# Designing a nanobody against a PqqD family protein

The target is a PqqD family protein: MKIKKGFILKSVSDKFIVVPVGEEAVNFNGLMTLNKSGKLLFEALQQESTIESLTELVMEKYEIDQRTAKLDVESFVKKLKDKQIIE

The starting nanobody, numbered sequentially along its chain: EVQLQASGGGFVQPGGSLRLSCAASGSIFSIYKVGWFRQAPGKEREFVSAITGTDYPYSYYADSVKGRFTISRDNSKNTVYLQMNSLRAEDTATYYCAPYDPFFDVESYEYWGQGTQVTVSS

This is the structural model for those sequences.
């Protein structure tokens, strides 16, 4: 899974706004704003990624167990899929 | 949909303590993580603390409250608590509880219930 062409992050202070560009700007509704941790996952998803690879990334950055990290990552990915941001 | 309602605010002197309650309208286990947030007048809402709803609960704290605040949950009462000790004037805010998402800024959260006012003043 990977971020679709046409979505970029715009940094504003400590926040990272997902901005649709080109064709995606016509279809994308709503506001999606990530924090620093969300930016980390979004940037990783610029390349082909798996739930497993993203879970490992979260565990390297935070002191949480694998089960919790996997659930957090799955929830993040689901929200991106629901907004049609990833393919 | 499970709704969360914060209560237990009040007036307290610096150095004092309060315990906030976050009651769920359904099973608290249906909410993956519950978070506490606060908003002072003229400021953005900010993260305070969160606790997971798994068999192995983990607690998260903002740096500004570590060592002073303790989050807990009582699944038999469908309630999450925030014990606030050593309160300071800068803790004055409306406190909210909501489902917590560790990767999204608070502006992306869908629902905010009524908050409970905490005022720390001499």
């Amino acid at each position: 899974m990977k971020i679709k062409k046409g979505f970029i992050l715009k940094s504003v202070s400590d926040k990272f706004i997902v901005v649709p560009v080109g064709e995606e700007a016509v279809n994308f509704n709503g506001l999606m704003t990530l924090n620093k941790s969300g930016k980390l996952l979004f940037e990783a998803l610029q390349q082909e990624s798996t739930i497993e690879s993203l879970t490992e990334l979260v565990m390297e950055k935070y002191e949480i167990d694998q089960r919790t990290a996997k659930l957090d990552v799955e929830s993040f990915v689901k929200k991106l899929k629901d907004k049609q941001i990833i393919e | 949909e499970v709704q969360l309602q914060a209560s237990g605010g009040g007036f307290v002197q610096p150095g004092g303590s309060l315990r906030l309650s976050c009651a769920a309208s359904g099973s608290i286990f249906s909410i993956y993580k519950v978070g506490w947030f606060r908003q002072a007048p003229g400021k953005e809402r900010e993260f305070v603390s969160a606790i997971t709803g798994t068999d192995y609960p983990y607690s998260y704290y903002a740096d500004s409250v570590k060592g002073r605040f303790t989050i807990s949950r009582d699944n038999s009462k469908n309630t999450v608590y925030l014990q606030m000790n050593s309160l300071r004037a800068e803790d004055t805010a409306t406190y909210y509880c909501a489902p917590y998402d560790p990767f999204f800024d608070v502006e992306s959260y869908e629902y905010w219930g009524q908050g409970t006012q905490v005022t720390v003043s001499s």

Every structure and change in binding described here is computed, not measured.

## Design 1: K33D and E107W

Would K33D with E107W make the binder better?

Prediction: Probably not; it looks far worse. The binder's Lys33 and Glu107 form salt bridges with target Asp72 and Lys15, respectively, and the variant has no reliable placement. Aspartate may repel Asp72, or tryptophan may be too bulky beside Lys15.

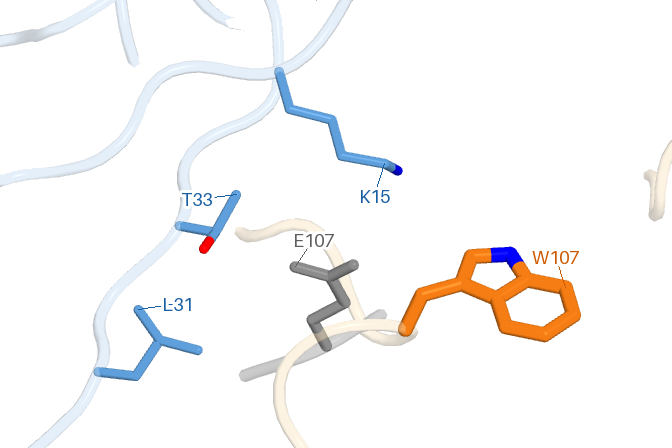
E107W, with the old side chain gray, the new one orange, and target Lys15, Leu31 and Thr33 blue. In every panel, a dashed line is a polar contact in that particular model; the description keeps to bonds found in a majority of the models.

## Design 2: D105Y

Does the D105Y variant bind less well than the working design, still the starting sequence?

Prediction: Yes, less well. Asp105, in the binder's CDR3 loop, lies against target Lys15 and makes a backbone-to-backbone hydrogen bond with target Thr33. With tyrosine the docking is uncertain, suggesting that a small acid better suits this positively charged spot.

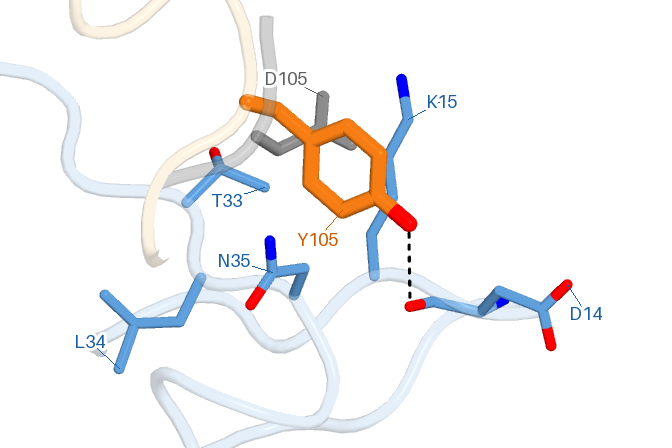
D105Y beside target Asp14, Lys15 and Thr33.

## Design 3: Y58S

Does Y58S help, hurt or make no difference?

Prediction: It hurts. Tyr58, in the binder's CDR2, only grazes target Asp65 and Thr68, yet the serine variant cannot be placed with confidence. Such faint contacts do not explain the loss.

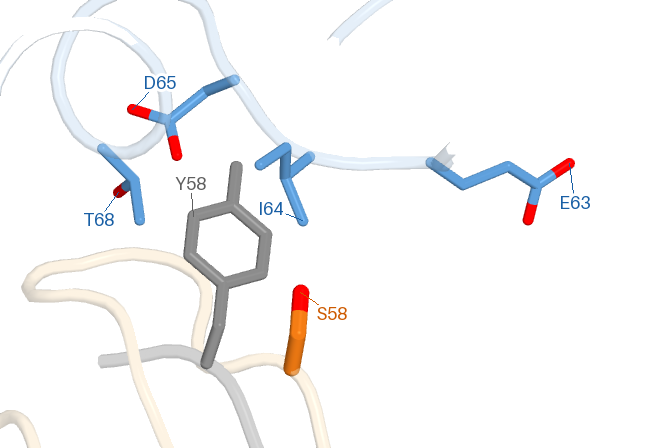
Y58S near target Ile64, Asp65 and Thr68.

## Design 4: Y32W and S108D

How do Y32W and S108D rate as a change to binding?

Prediction: Harmful, most likely. The binder's Tyr32 hydrogen-bonds to target Thr68 and Asp72, and its Ser108 to the backbone of target Thr33. No dependable complex emerges once both hydroxyl groups are gone, and either substitution could be responsible.

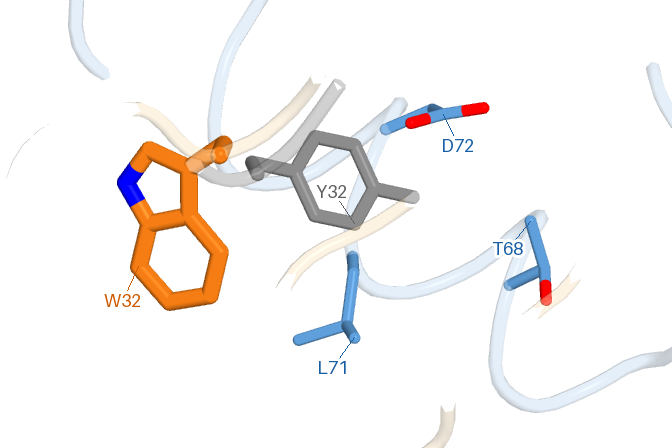
Y32W beside target Thr68, Leu71 and Asp72.

## Design 5: P102G and F104H

Does the variant with P102G and F104H bind more tightly than the working design?

Prediction: No, far less tightly. The binder's Pro102 rests on target Asp72, and its Phe104 on target Met32, Leu34, Phe76 and Lys79. The variant's position is unresolved. Glycine may loosen the loop, and polar histidine may suit this largely hydrophobic patch poorly.

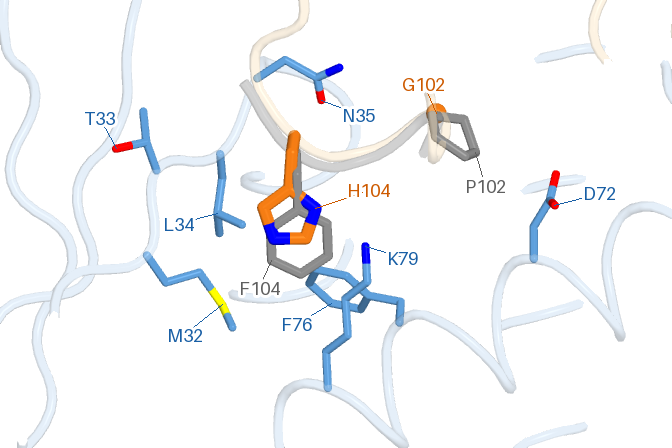
P102G and F104H with target Met32, Leu34, Asp72 and Phe76.

## Design 6: F104M

Would F104M improve the binder?

Prediction: Probably, yes. Methionine keeps phenylalanine's contacts with target Met32, Leu34, Phe76 and Lys79, while binder Ser108 gains packing against target Thr33. A flexible hydrophobic chain may fit the patch better than a rigid ring. This becomes the working design.

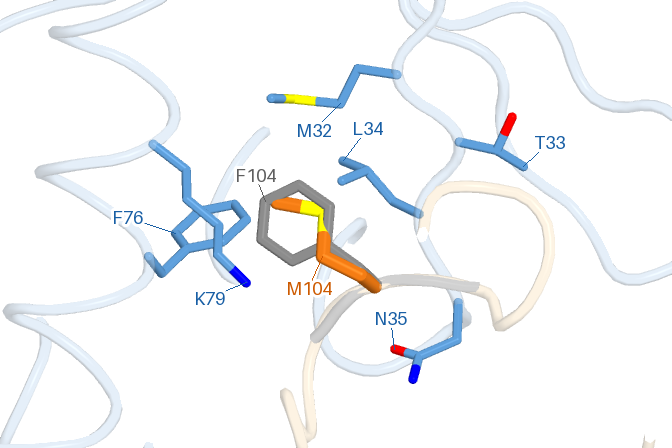
F104M among target Met32, Leu34, Phe76 and Lys79.

## Design 7: P102K and V106W

Do P102K and V106W make the working design bind less well?

Prediction: Yes, much less well. The backbone of binder Pro102 hydrogen-bonds to target Asn35, while binder Val106 has no lasting target contact. The variant finds no convincing fit. The pair may distort CDR3, but this design cannot separate their effects.

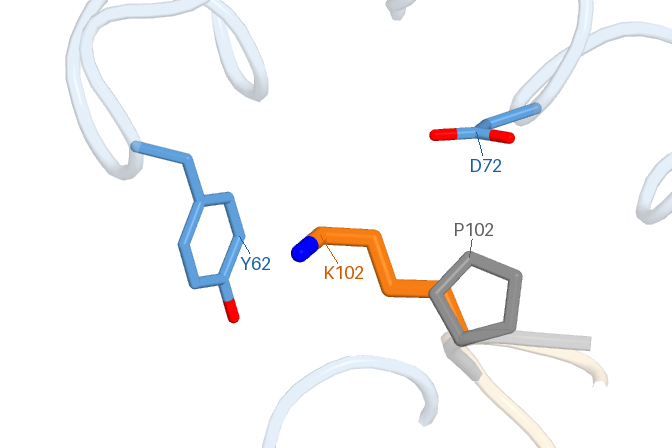
P102K near target Tyr62 and Asp72.

## Design 8: D55W and E107Y

Are D55W and E107Y together helpful, harmful or neutral?

Prediction: Harmful. Binder Asp55 and Glu107 form salt bridges with target Arg67 and Lys15, respectively. The new rings merely lean on those partners, and binder Tyr58 loses its hydrogen bond to the backbone of target Asp65. Aromatic packing seems not to repay these losses.

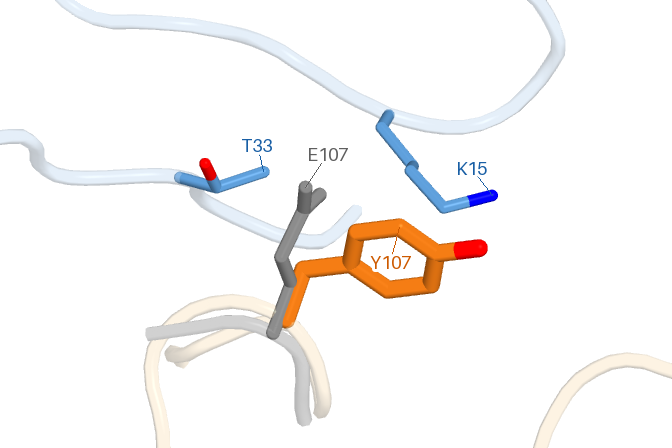
E107Y beside target Lys15 and Thr33.

## Design 9: K33R and P102K

How would you rate K33R combined with P102K?

Prediction: Beneficial, most likely. Binder position 33 trades its salt bridge with target Asp72 for a hydrogen bond to target Ser75. Binder Lys102 keeps the backbone bond to target Asn35 and now lies against target Tyr62, although binder Met104 loses touch with target Leu34.

Both substitutions are carried forward. Since Lys102 is acceptable here, design 7 may have suffered from V106W, or Lys102 may need the change at 33.

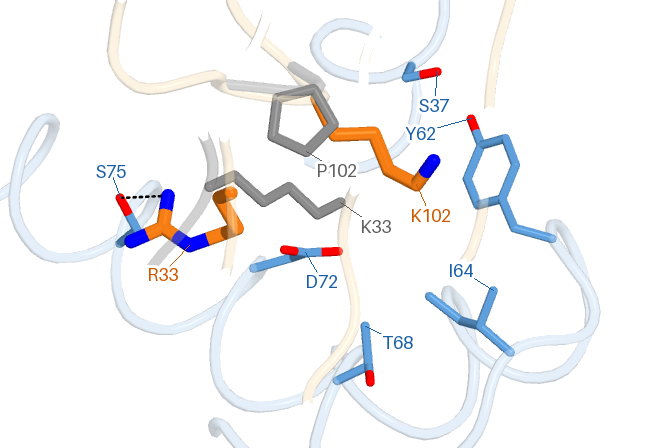
K33R and P102K with target Tyr62, Asp72 and Ser75.

## Design 10: G53D and E110P

Do G53D and E110P tighten binding?

Prediction: No, they weaken it greatly. Binder Gly53 and Glu110 only brush target Thr68 and Lys83, respectively, and the variant has no trustworthy docking, so contacts explain little. Removing glycine or adding proline could alter loop shape.

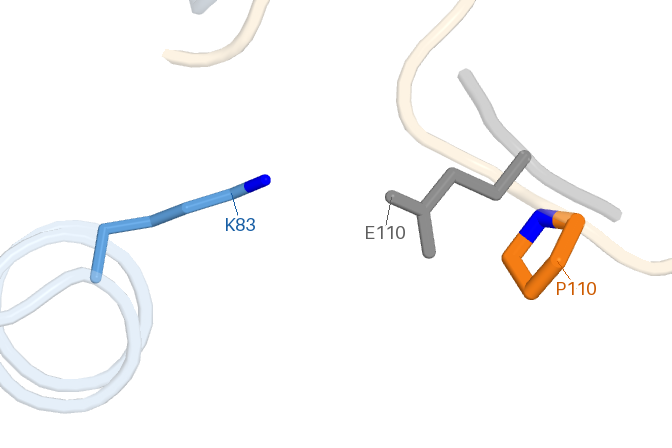
E110P near target Lys83, with the variant laid onto the earlier design's pose.

## Design 11: G53T and M104I

Would G53T with M104I make a better binder?

Prediction: Probably not; it looks much worse. Binder Thr53 makes no stable contact. Binder Ile104 still meets target Met32, Phe76 and Lys79, but lacks methionine's backbone bond to target Asn35. Binder Arg33 also lets go of target Ser75. Both new side chains branch near the backbone, which may strain their loops.

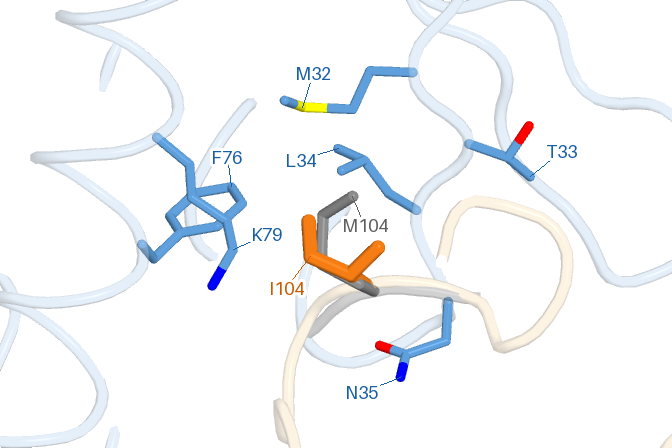
M104I among target Met32, Asn35, Phe76 and Lys79.

## Design 12: T52N and D101Q

Does the variant with T52N and D101Q bind less well than the working design?

Prediction: Yes, far less well. Binder position 52 skims target Thr68 either way. Binder Asp101's salt bridge with target Lys79 gives way to a glancing touch, and hydrogen bonds to target Ser75 and Asp65 disappear elsewhere. Losing the bridge with little in its place may contribute.

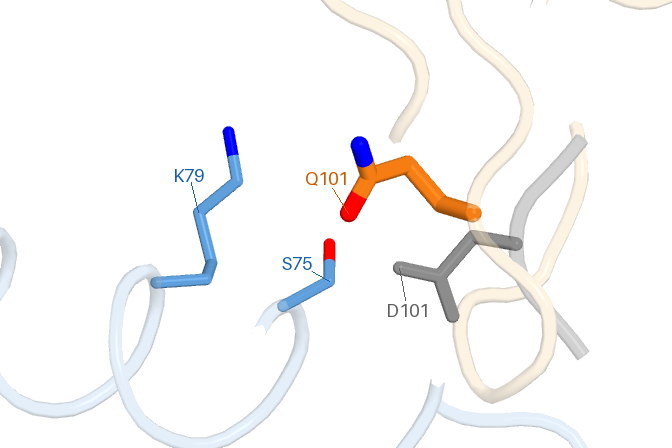
D101Q near target Ser75 and Lys79.

## Design 13: F29W and E110R

Do F29W and E110R help, hurt or change nothing?

Prediction: They hurt. Neither ring at binder position 29 steadily engages the target. Binder Arg110 puts a positive charge near target Lys83, which glutamate touches lightly. Repulsion plausibly outweighs the contacts gained elsewhere, though F29W may also matter.

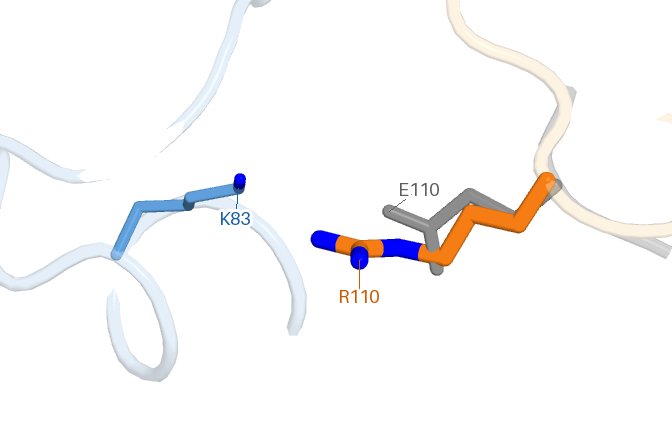
E110R beside target Lys83.

## Design 14: R33F and D101Y

How do R33F and D101Y rate as a modification?

Prediction: Beneficial, most likely. Binder Phe33 gives up arginine's hydrogen bond to target Ser75 and settles against target Leu71 and Asp72. Binder Tyr101 replaces the salt bridge to target Lys79 with packing, and binder Tyr32 gains contact with target Glu74 and Ser75. Covering this helix appears to outweigh the lost polar bonds. Both substitutions join the working design.

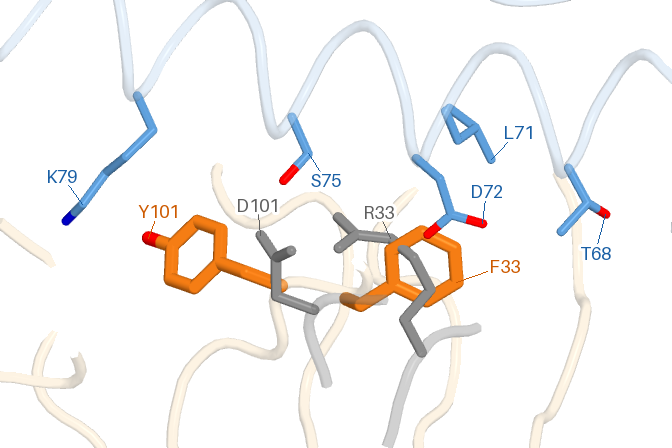
R33F and D101Y with target Leu71, Asp72, Ser75 and Lys79.

## Design 15: E107S and S108G

Does adding E107S and S108G give tighter binding?

Prediction: Yes, tighter. Binder Ser107 holds target Lys15 by a hydrogen bond instead of a salt bridge. Binder Gly108 sheds serine's bonds to the backbone of target Leu31 and Thr33, while binder Met104 gains a backbone bond to target Asn35. Smaller residues may let CDR3 seat better. Both are kept.

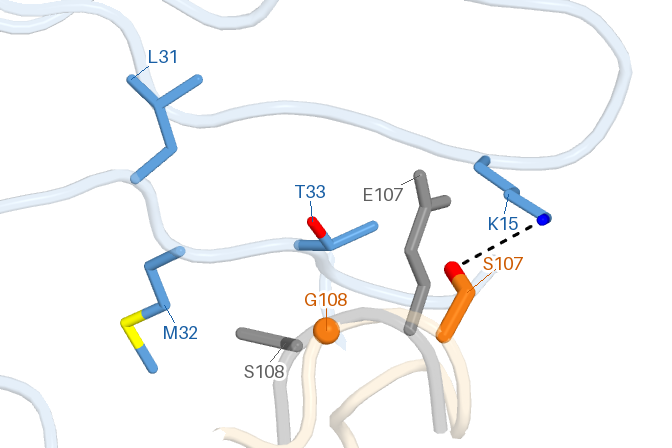
E107S and S108G with target Lys15, Leu31, Met32 and Thr33.

## Design 16: F103L

Would F103L make the binder better?

Prediction: Probably not; it looks far worse. Binder Phe103 nestles among target Ser37, Gly38, Leu41, Val58, Asp72 and Phe76, its backbone bonded to that of target Asn35. The leucine variant cannot be reliably positioned, perhaps because it underfills this pocket.

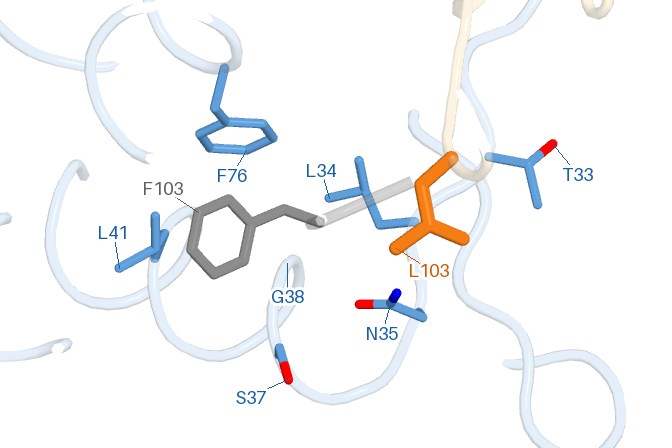
F103L laid onto the earlier design's pose, with target Asn35, Gly38, Leu41 and Phe76.

## What this target wants

Design 15 is the best overall, predicted to bind far better than the start. It carries K33F, D101Y, P102K, F104M, E107S and S108G.

Its sequence: EVQLQASGGGFVQPGGSLRLSCAASGSIFSIYFVGWFRQAPGKEREFVSAITGTDYPYSYYADSVKGRFTISRDNSKNTVYLQMNSLRAEDTATYYCAPYYKFMDVSGYEYWGQGTQVTVSS

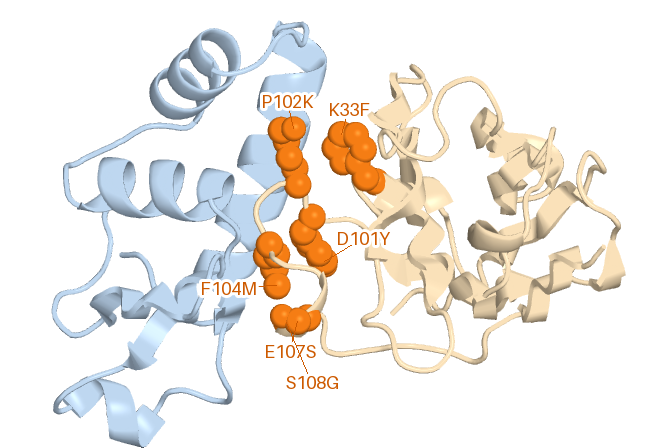
The final complex, with the target pale blue, the binder pale orange, and side chains that differ from the start as orange spheres.

The predictions favor a binder anchored by CDR3: Phe103 in the largely hydrophobic pocket, flexible Met104 against target Met32 and Lys79, and Asp105 paired with target Lys15, all backed by backbone hydrogen bonds to target Thr33 and Asn35.

Along the target helix from Arg67 to Lys79, they favor aromatic binder residues at 32, 33, 56, 58, 60 and 101. They also favor binder Lys102 against target Tyr62, small residues at binder positions 107 and 108, and binder Glu44 and Glu110 opposite target Lys15 and Lys83. Of the retained substitutions, only F104M is tested alone, so the others are supported only as pairs.

The predictions disfavor leucine at binder position 103, tyrosine at 105 and serine at 58. Less certainly, paired substitutions argue against like charges facing target Asp72 or Lys83, bulky rings at binder positions 106 and 107, histidine or isoleucine at 104, and replacing binder Gly53.